Designing a minibinder against the sigma factor SigW

The binder covered a largely helical surface of the bacterial ECF RNA polymerase sigma factor SigW, where aromatic and aliphatic side chains lay among charged ones. Its first helix rested on the target's N-terminal region and its second mainly on the C-terminal region, with two strands between them in the 69-residue chain. All structures and binding effects described here were predicted by computer, and none was measured.

Target sequence: MDNGASSYLRFLSGDKEGFVDLVKEYNDGLILFLDSIIKDIHIAEEAADDTFLKLYTKKPAYKSDYSFKTWLYTIGRNTALNYLKQLKRNRYSPLEDFTYFSDDIDLESEYIQGERDLFIHQCIKALKNDYSEVLFLIYFEGFSNSEAARVMNKSQRQITQLLYRAKEALKKEMERRNNDGQI

Starting binder: MSDEEKEALELIRKYRSRQVIVYVKDGKFVLMVLIPDRNGVLTEKDKERLKRVYKGLKKLIKEVLGEEQ

The two are predicted to dock like this:
């Protein structure tokens, strides 16, 4: 049984704890996914807020053809694309991302370590939005090709081709940055 | 903003957890992802997500660069 679908159905029947359960389960993953598209975590958080606000106020019908997570990410993606259209004139540099509150976080180093892991994440964020998105869905969210196809409104064949191109682009970006001395 | 919209935002902000991807620059950790909660404590869900991200990163590295490093 799909926990997201169950929680949403409870919410639709009047149980507001169903909505709280959706936020607890999906909000943080959604923010990170939308950041893979928008490339601005603060705006990605606003887009995630708008996505959940739509669920709460508009109560759109959920179709059981796909998991609740896939359906939620589809809605979130549409929201993020709208934000992206509005943001063309004010993108900030990667250096500004490094100025945020690092001393507030105590992280376990065993999970993300070394300059290489950080370098590769930076390379992924530098790719075309579709490339960053498909890599995130497949490798970091564990979506199947079918689920990613649904979220991105593409065929599975298009996802397979996109994945191939995204990995080639990642390799080229890593080589480019090595030539620039960033690792 | 409607009362319903205010209620939703209060629930969203109260119950969101934290997700963190660590960037290391010049020997210091740099936060890549900001979430409004300023408490620096990783939950079990945060740890599970970091573990999943790390496993996905290792898989991607293998596929792009060949064998493991």

Each variant was made from, and compared with, the best design so far, called the incumbent.

1. E5M+L57Q changed both helices. Glu5 had touched target Leu53, while Leu57 had lain against target Asp117, Ile120, His121 and Phe140. Predicted affinity was about the same, and the starting design stayed. In a shifted pose, Met5 made little contact, and Gln57 left Phe140 but hydrogen-bonded to Asp117 and His121. Polar gains may have offset lost packing.

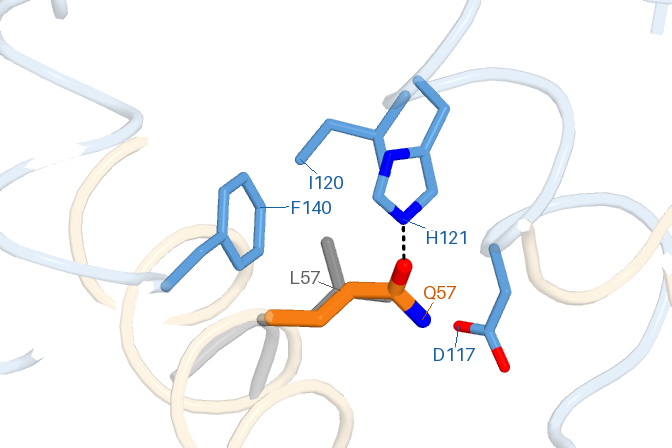
L57Q beside target Asp117, Ile120, His121 and Phe140, with the old side chain gray, the new one orange and target residues blue. Only one of the repeated predictions is pictured each time, with dashes for its possible hydrogen bonds; some don't hold up in repeat predictions, and the text doesn't count them.

2. L31Y replaced a second-strand leucine that had contacted target Ile105. Predicted affinity was higher, and the variant became the incumbent. The binder shifted and Tyr31 settled against target His121, whose ring may have suited an aromatic partner.

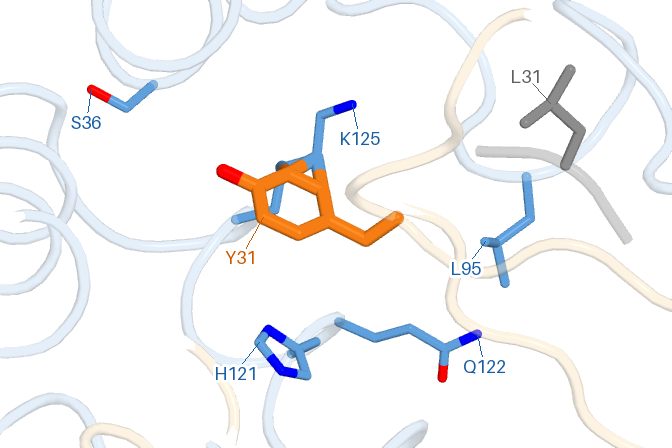
L31Y near target His121, Gln122 and Lys125, with the old binder laid onto the new pose.

3. E5D+R18K altered Glu5, beside target Leu53, and loop residue Arg18, then salt-bridged to target Glu45. The pair was expected to make little difference and was set aside. Asp5 still reached Leu53, while Lys18 had no lasting partner, suggesting that the bridge was dispensable.

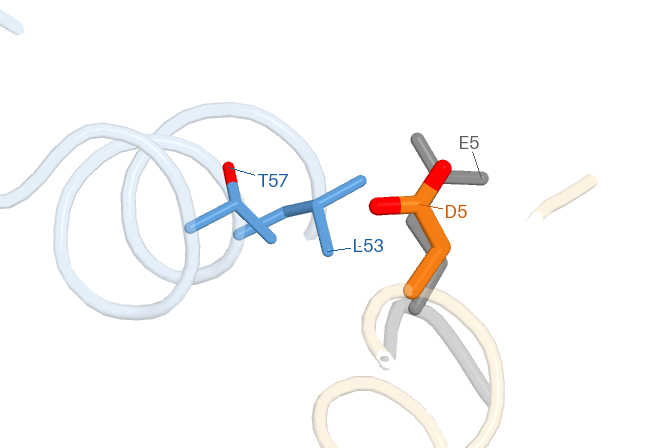
E5D beside target Leu53 and Thr57.

4. K28P changed a lysine in the loop between the strands, which had made no stable target contact. Predicted affinity was much higher, and the mutation was kept. In a new pose, the Pro28 backbone hydrogen-bonded to that of target Leu118, binder Lys25 paired with target Asp117, and binder Tyr23 met target Tyr111. Proline restricts backbone rotation and probably held the loop in a shape suited to pairing.

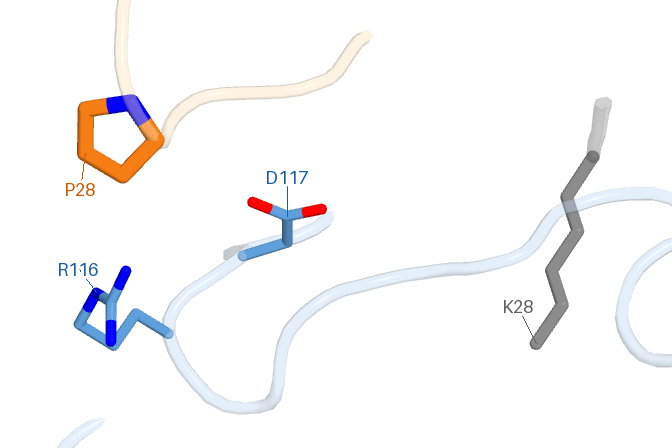
K28P near target Arg116 and Asp117, with the old binder laid onto the new pose.

5. E4Y+R13Y+R49K replaced helical residues salt-bridged to target Lys59, Asp49 and Glu141, respectively. With predicted affinity essentially unchanged, the incumbent remained. Those bridges disappeared, but Tyr4 still touched target Thr57 and binder Arg16 gained a bridge to target Glu45, perhaps in compensation.

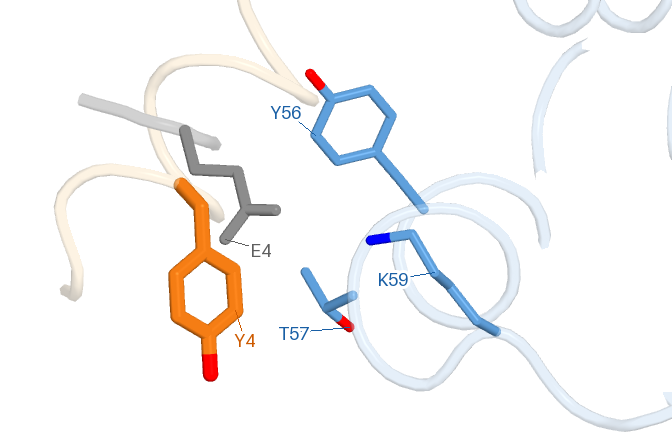
E4Y beside target Tyr56, Thr57 and Lys59.

6. I21S+L34Y+V64I changed both strands and the second helix. Ile21 had grazed target Leu107, Leu34 had met target Leu32 and Ile41, and Val64 had rested on target Lys167, Leu170 and Lys171. The combination was expected to help and was carried forward. Ser21 had no regular partner, Tyr34 kept the leucine's contacts, and Ile64 additionally reached target Met174. Binder Arg38 also paired with target Asp28. Fuller packing may have contributed, although no mutation could be credited alone.

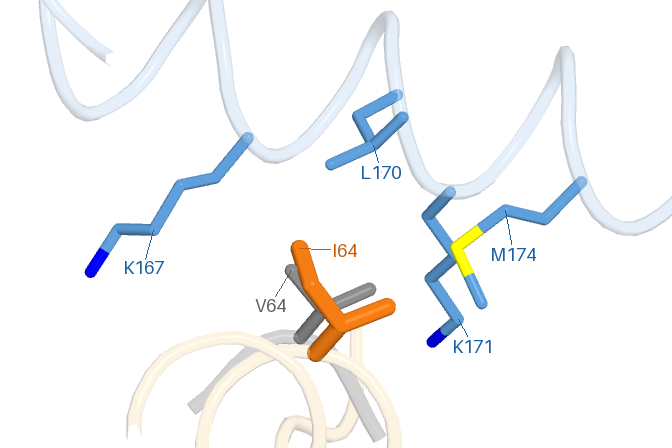
V64I among target Lys167, Leu170, Lys171 and Met174.

7. S21K+V24Y enlarged two first-strand residues that lacked persistent target contacts. Predicted affinity was far lower, and the variant was discarded. Lys21 only brushed target residues Glu96 to Thr99, and Tyr24 found no partner. The binder moved and lost the backbone bond from its Pro28 to target Leu118, so the added bulk may have disturbed the strands' placement.

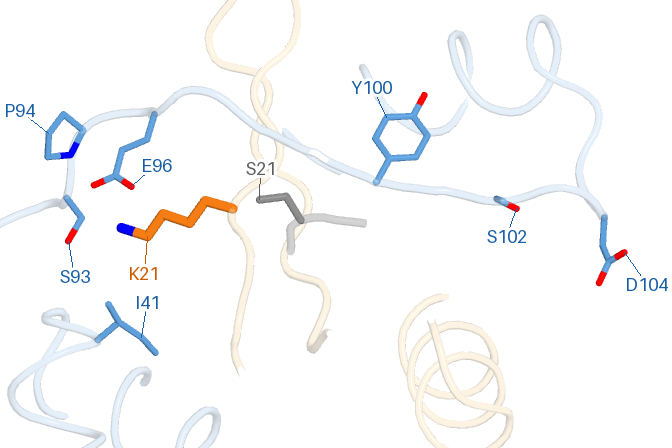
S21K near target Glu96, Tyr100 and Asp104.

8. L42A shortened a loop leucine that had no lasting contact with the target. It was expected to hurt greatly and was rejected. Ala42 likewise had no partner, and the small contact changes elsewhere did not explain the result. The leucine may have supported the binder's own fold.

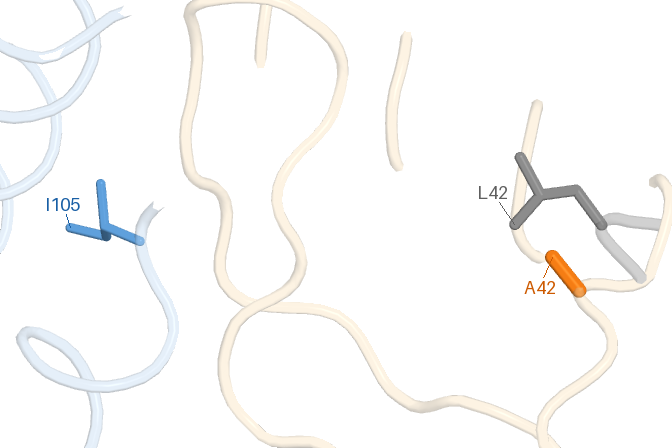
L42A with target Ile105.

9. I64L exchanged the isoleucine against target Lys167, Leu170, Lys171 and Met174 for its isomer. Predicted affinity hardly moved, so Ile64 stayed. Leu64 kept all those neighbors except Lys171, suggesting that the site tolerated either branching pattern.

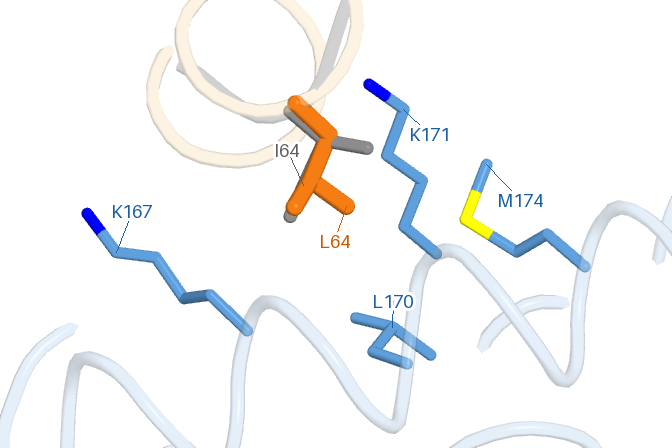
I64L among target Lys167, Leu170, Lys171 and Met174.

10. P28L replaced the loop proline whose backbone bonded to target Leu118. The variant had much lower predicted affinity and was dropped. The pose changed, the bond vanished, and Leu28 merely skimmed target Leu95, Gln122 and Arg177. Neither lysine nor leucine had matched proline, which pointed to backbone restraint as its contribution.

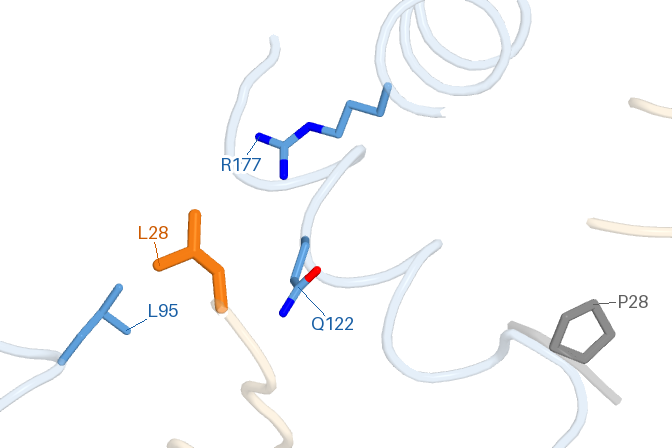
P28L near target Leu95, Gln122 and Arg177, with the old binder laid onto the new pose.

11. F29M removed a second-strand ring nestled against target Leu118, Ile120 and Met174. This was expected to hurt severely, and Phe29 was retained. In the shifted complex, Met29 only grazed target Gly114. A flexible chain apparently could not replace the flat ring on this hydrophobic patch.

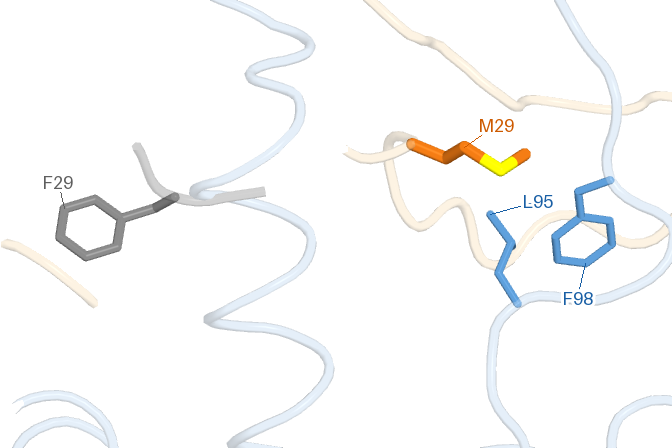
F29M with target Leu95 and Phe98, with the old binder laid onto the new pose.

12. L60F enlarged a second-helix leucine seated among target Tyr139, Phe140, Lys167 and Leu170. Predicted affinity was much lower, leaving the incumbent in place. Phe60 lost Lys167 but reached target Ile120, Ile124 and Leu135. These added contacts did not account for the outcome, though the ring may have crowded a site better fitted to leucine.

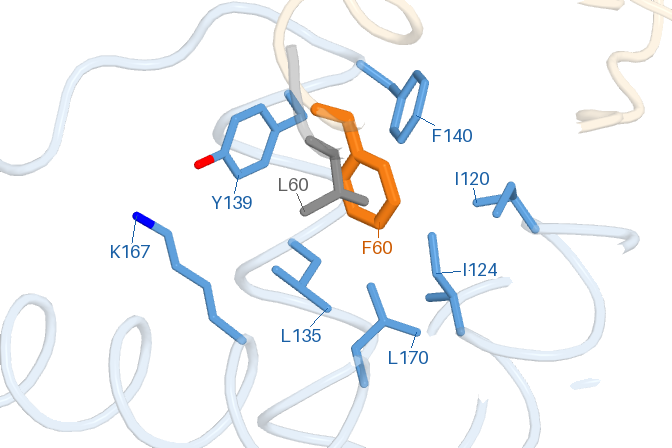
L60F among target Ile120, Ile124, Leu135, Tyr139, Phe140, Lys167 and Leu170.

13. Y23W+Y31H+V53R altered both strands and the second helix. Tyr23 had touched target Phe119, Tyr31 had met target Ile120, His121 and Phe140, and Val53 had also leaned on Phe140. Together the mutations were expected to hurt greatly, and none was kept. Arg53 gained a salt bridge to target Glu141, but Trp23 moved to target Ile105, His31 disengaged, and binder Pro28 lost its backbone bond. Displacement of the strands probably outweighed the new bridge.

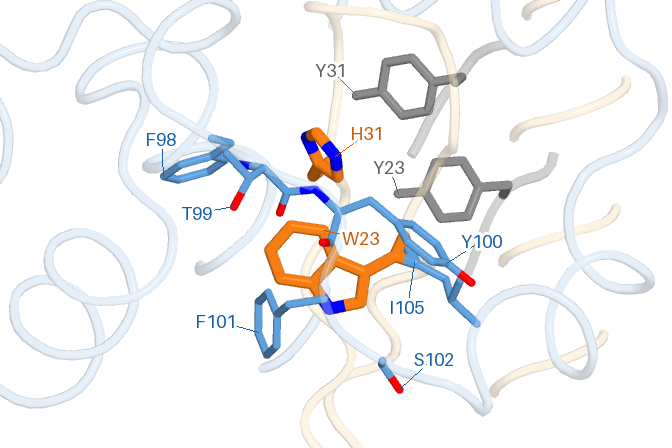
Y23W+Y31H near target Phe98, Tyr100 and Ile105, with the old binder laid onto the new pose.

14. Y15W+E63K changed a loop tyrosine lying on target Val20 and Lys24, and a second-helix glutamate that hydrogen-bonded to target Tyr139 and paired with target Lys167. Predicted affinity was far lower, so the incumbent stood. The pose shifted, with Trp15 keeping the tyrosine's neighbors and Lys63 losing both polar interactions. Charge reversal beside Lys167 was a plausible cause, though it was not tested alone.

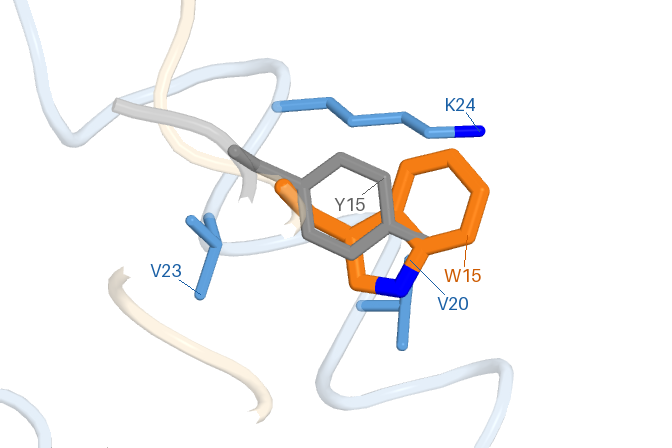
Y15W beside target Val20, Val23 and Lys24.

15. F29M+E63M+I64V changed the ring on target Leu118, Ile120 and Met174, the glutamate at target Tyr139 and Lys167, and the isoleucine beside target Leu170. The set was expected to hurt badly and was abandoned. No reliable pose emerged, so new contacts could not be assigned. F29M had been damaging by itself and might have sufficed.

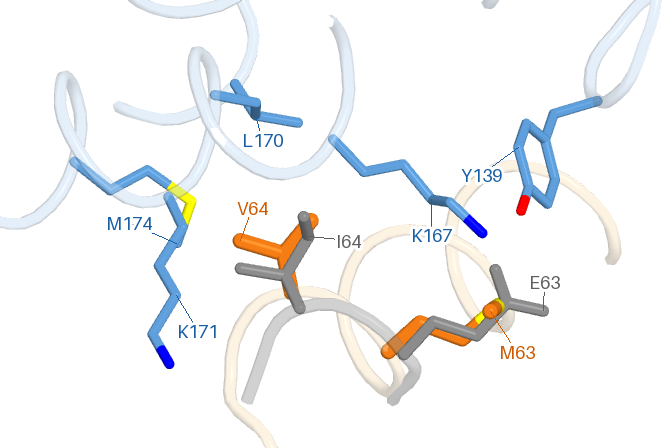
E63M+I64V with target Tyr139, Lys167, Leu170, Lys171 and Met174.

16. S21L+L57I+E67Q altered Leu57, then against target Ile120, along with first-strand Ser21 and second-helix Glu67, neither of which had a stable partner. Much lower predicted affinity ruled the variant out. Leu21 brushed target Thr99, Gln67 remained free, and Ile57 met target Phe140 instead of Ile120, while binder Leu60 lost Phe140. The β-branched isoleucine may have upset helix packing, but its effect was not isolated.

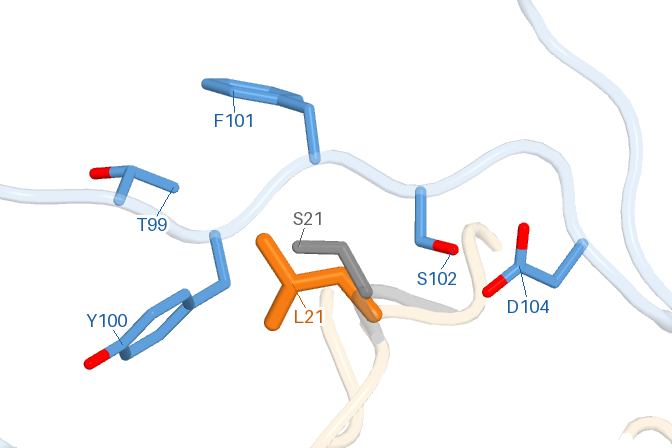
S21L near target Thr99, Tyr100 and Phe101.

17. R18S+V24I changed a loop arginine and a first-strand valine, both without sustained target contact. Predicted affinity was higher, and both mutations were adopted. Neither new residue engaged the target. Elsewhere, binder Leu11 gained contact with target Tyr56, while binder Arg16 and Val33 lost some packing. The contacts offered no clear explanation.

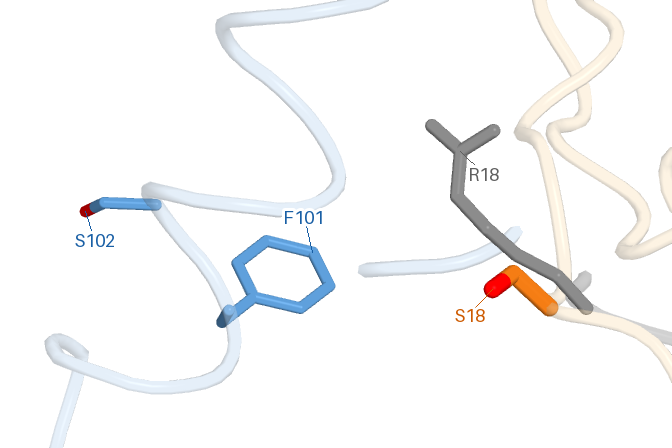
R18S near target Phe101 and Ser102.

The best design was variant 17, which carried R18S+I21S+V24I+K28P+L31Y+L34Y+V64I. Its interface was modelled with confidence, and its predicted affinity was much higher than that of the starting binder.

Final binder: MSDEEKEALELIRKYRSSQVSVYIKDGPFVYMVYIPDRNGVLTEKDKERLKRVYKGLKKLIKEILGEEQ

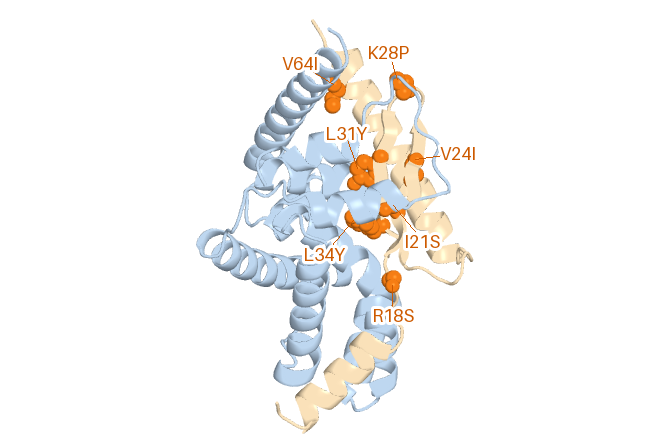
The final complex, with the target pale blue, the binder pale orange and side chains that differ from the start as orange spheres.

The predictions favored a binder whose backbone paired with target Leu118 and Ile120, supported by proline at binder position 28, phenylalanine at 29 and tyrosine at 31. In the second helix, they favored leucine at 60 against target Tyr139 and Phe140, isoleucine or leucine at 64 near target Met174, and probably glutamate at 63 facing target Lys167. In the first helix, nonpolar Leu11 and Ile12 covered target Phe19, Phe52 and Tyr56, whereas binder positions 4, 5 and 13 tolerated the substitutions tried.

The predictions argued against replacing binder Pro28 or Phe29 with a flexible residue, enlarging Leu60 to phenylalanine, or trimming Leu42 despite its lack of target contacts. Less certainly, because the mutations came in groups, they also disfavored a positive charge at 63, histidine at 31, and large side chains such as lysine at 21 or tyrosine at 24.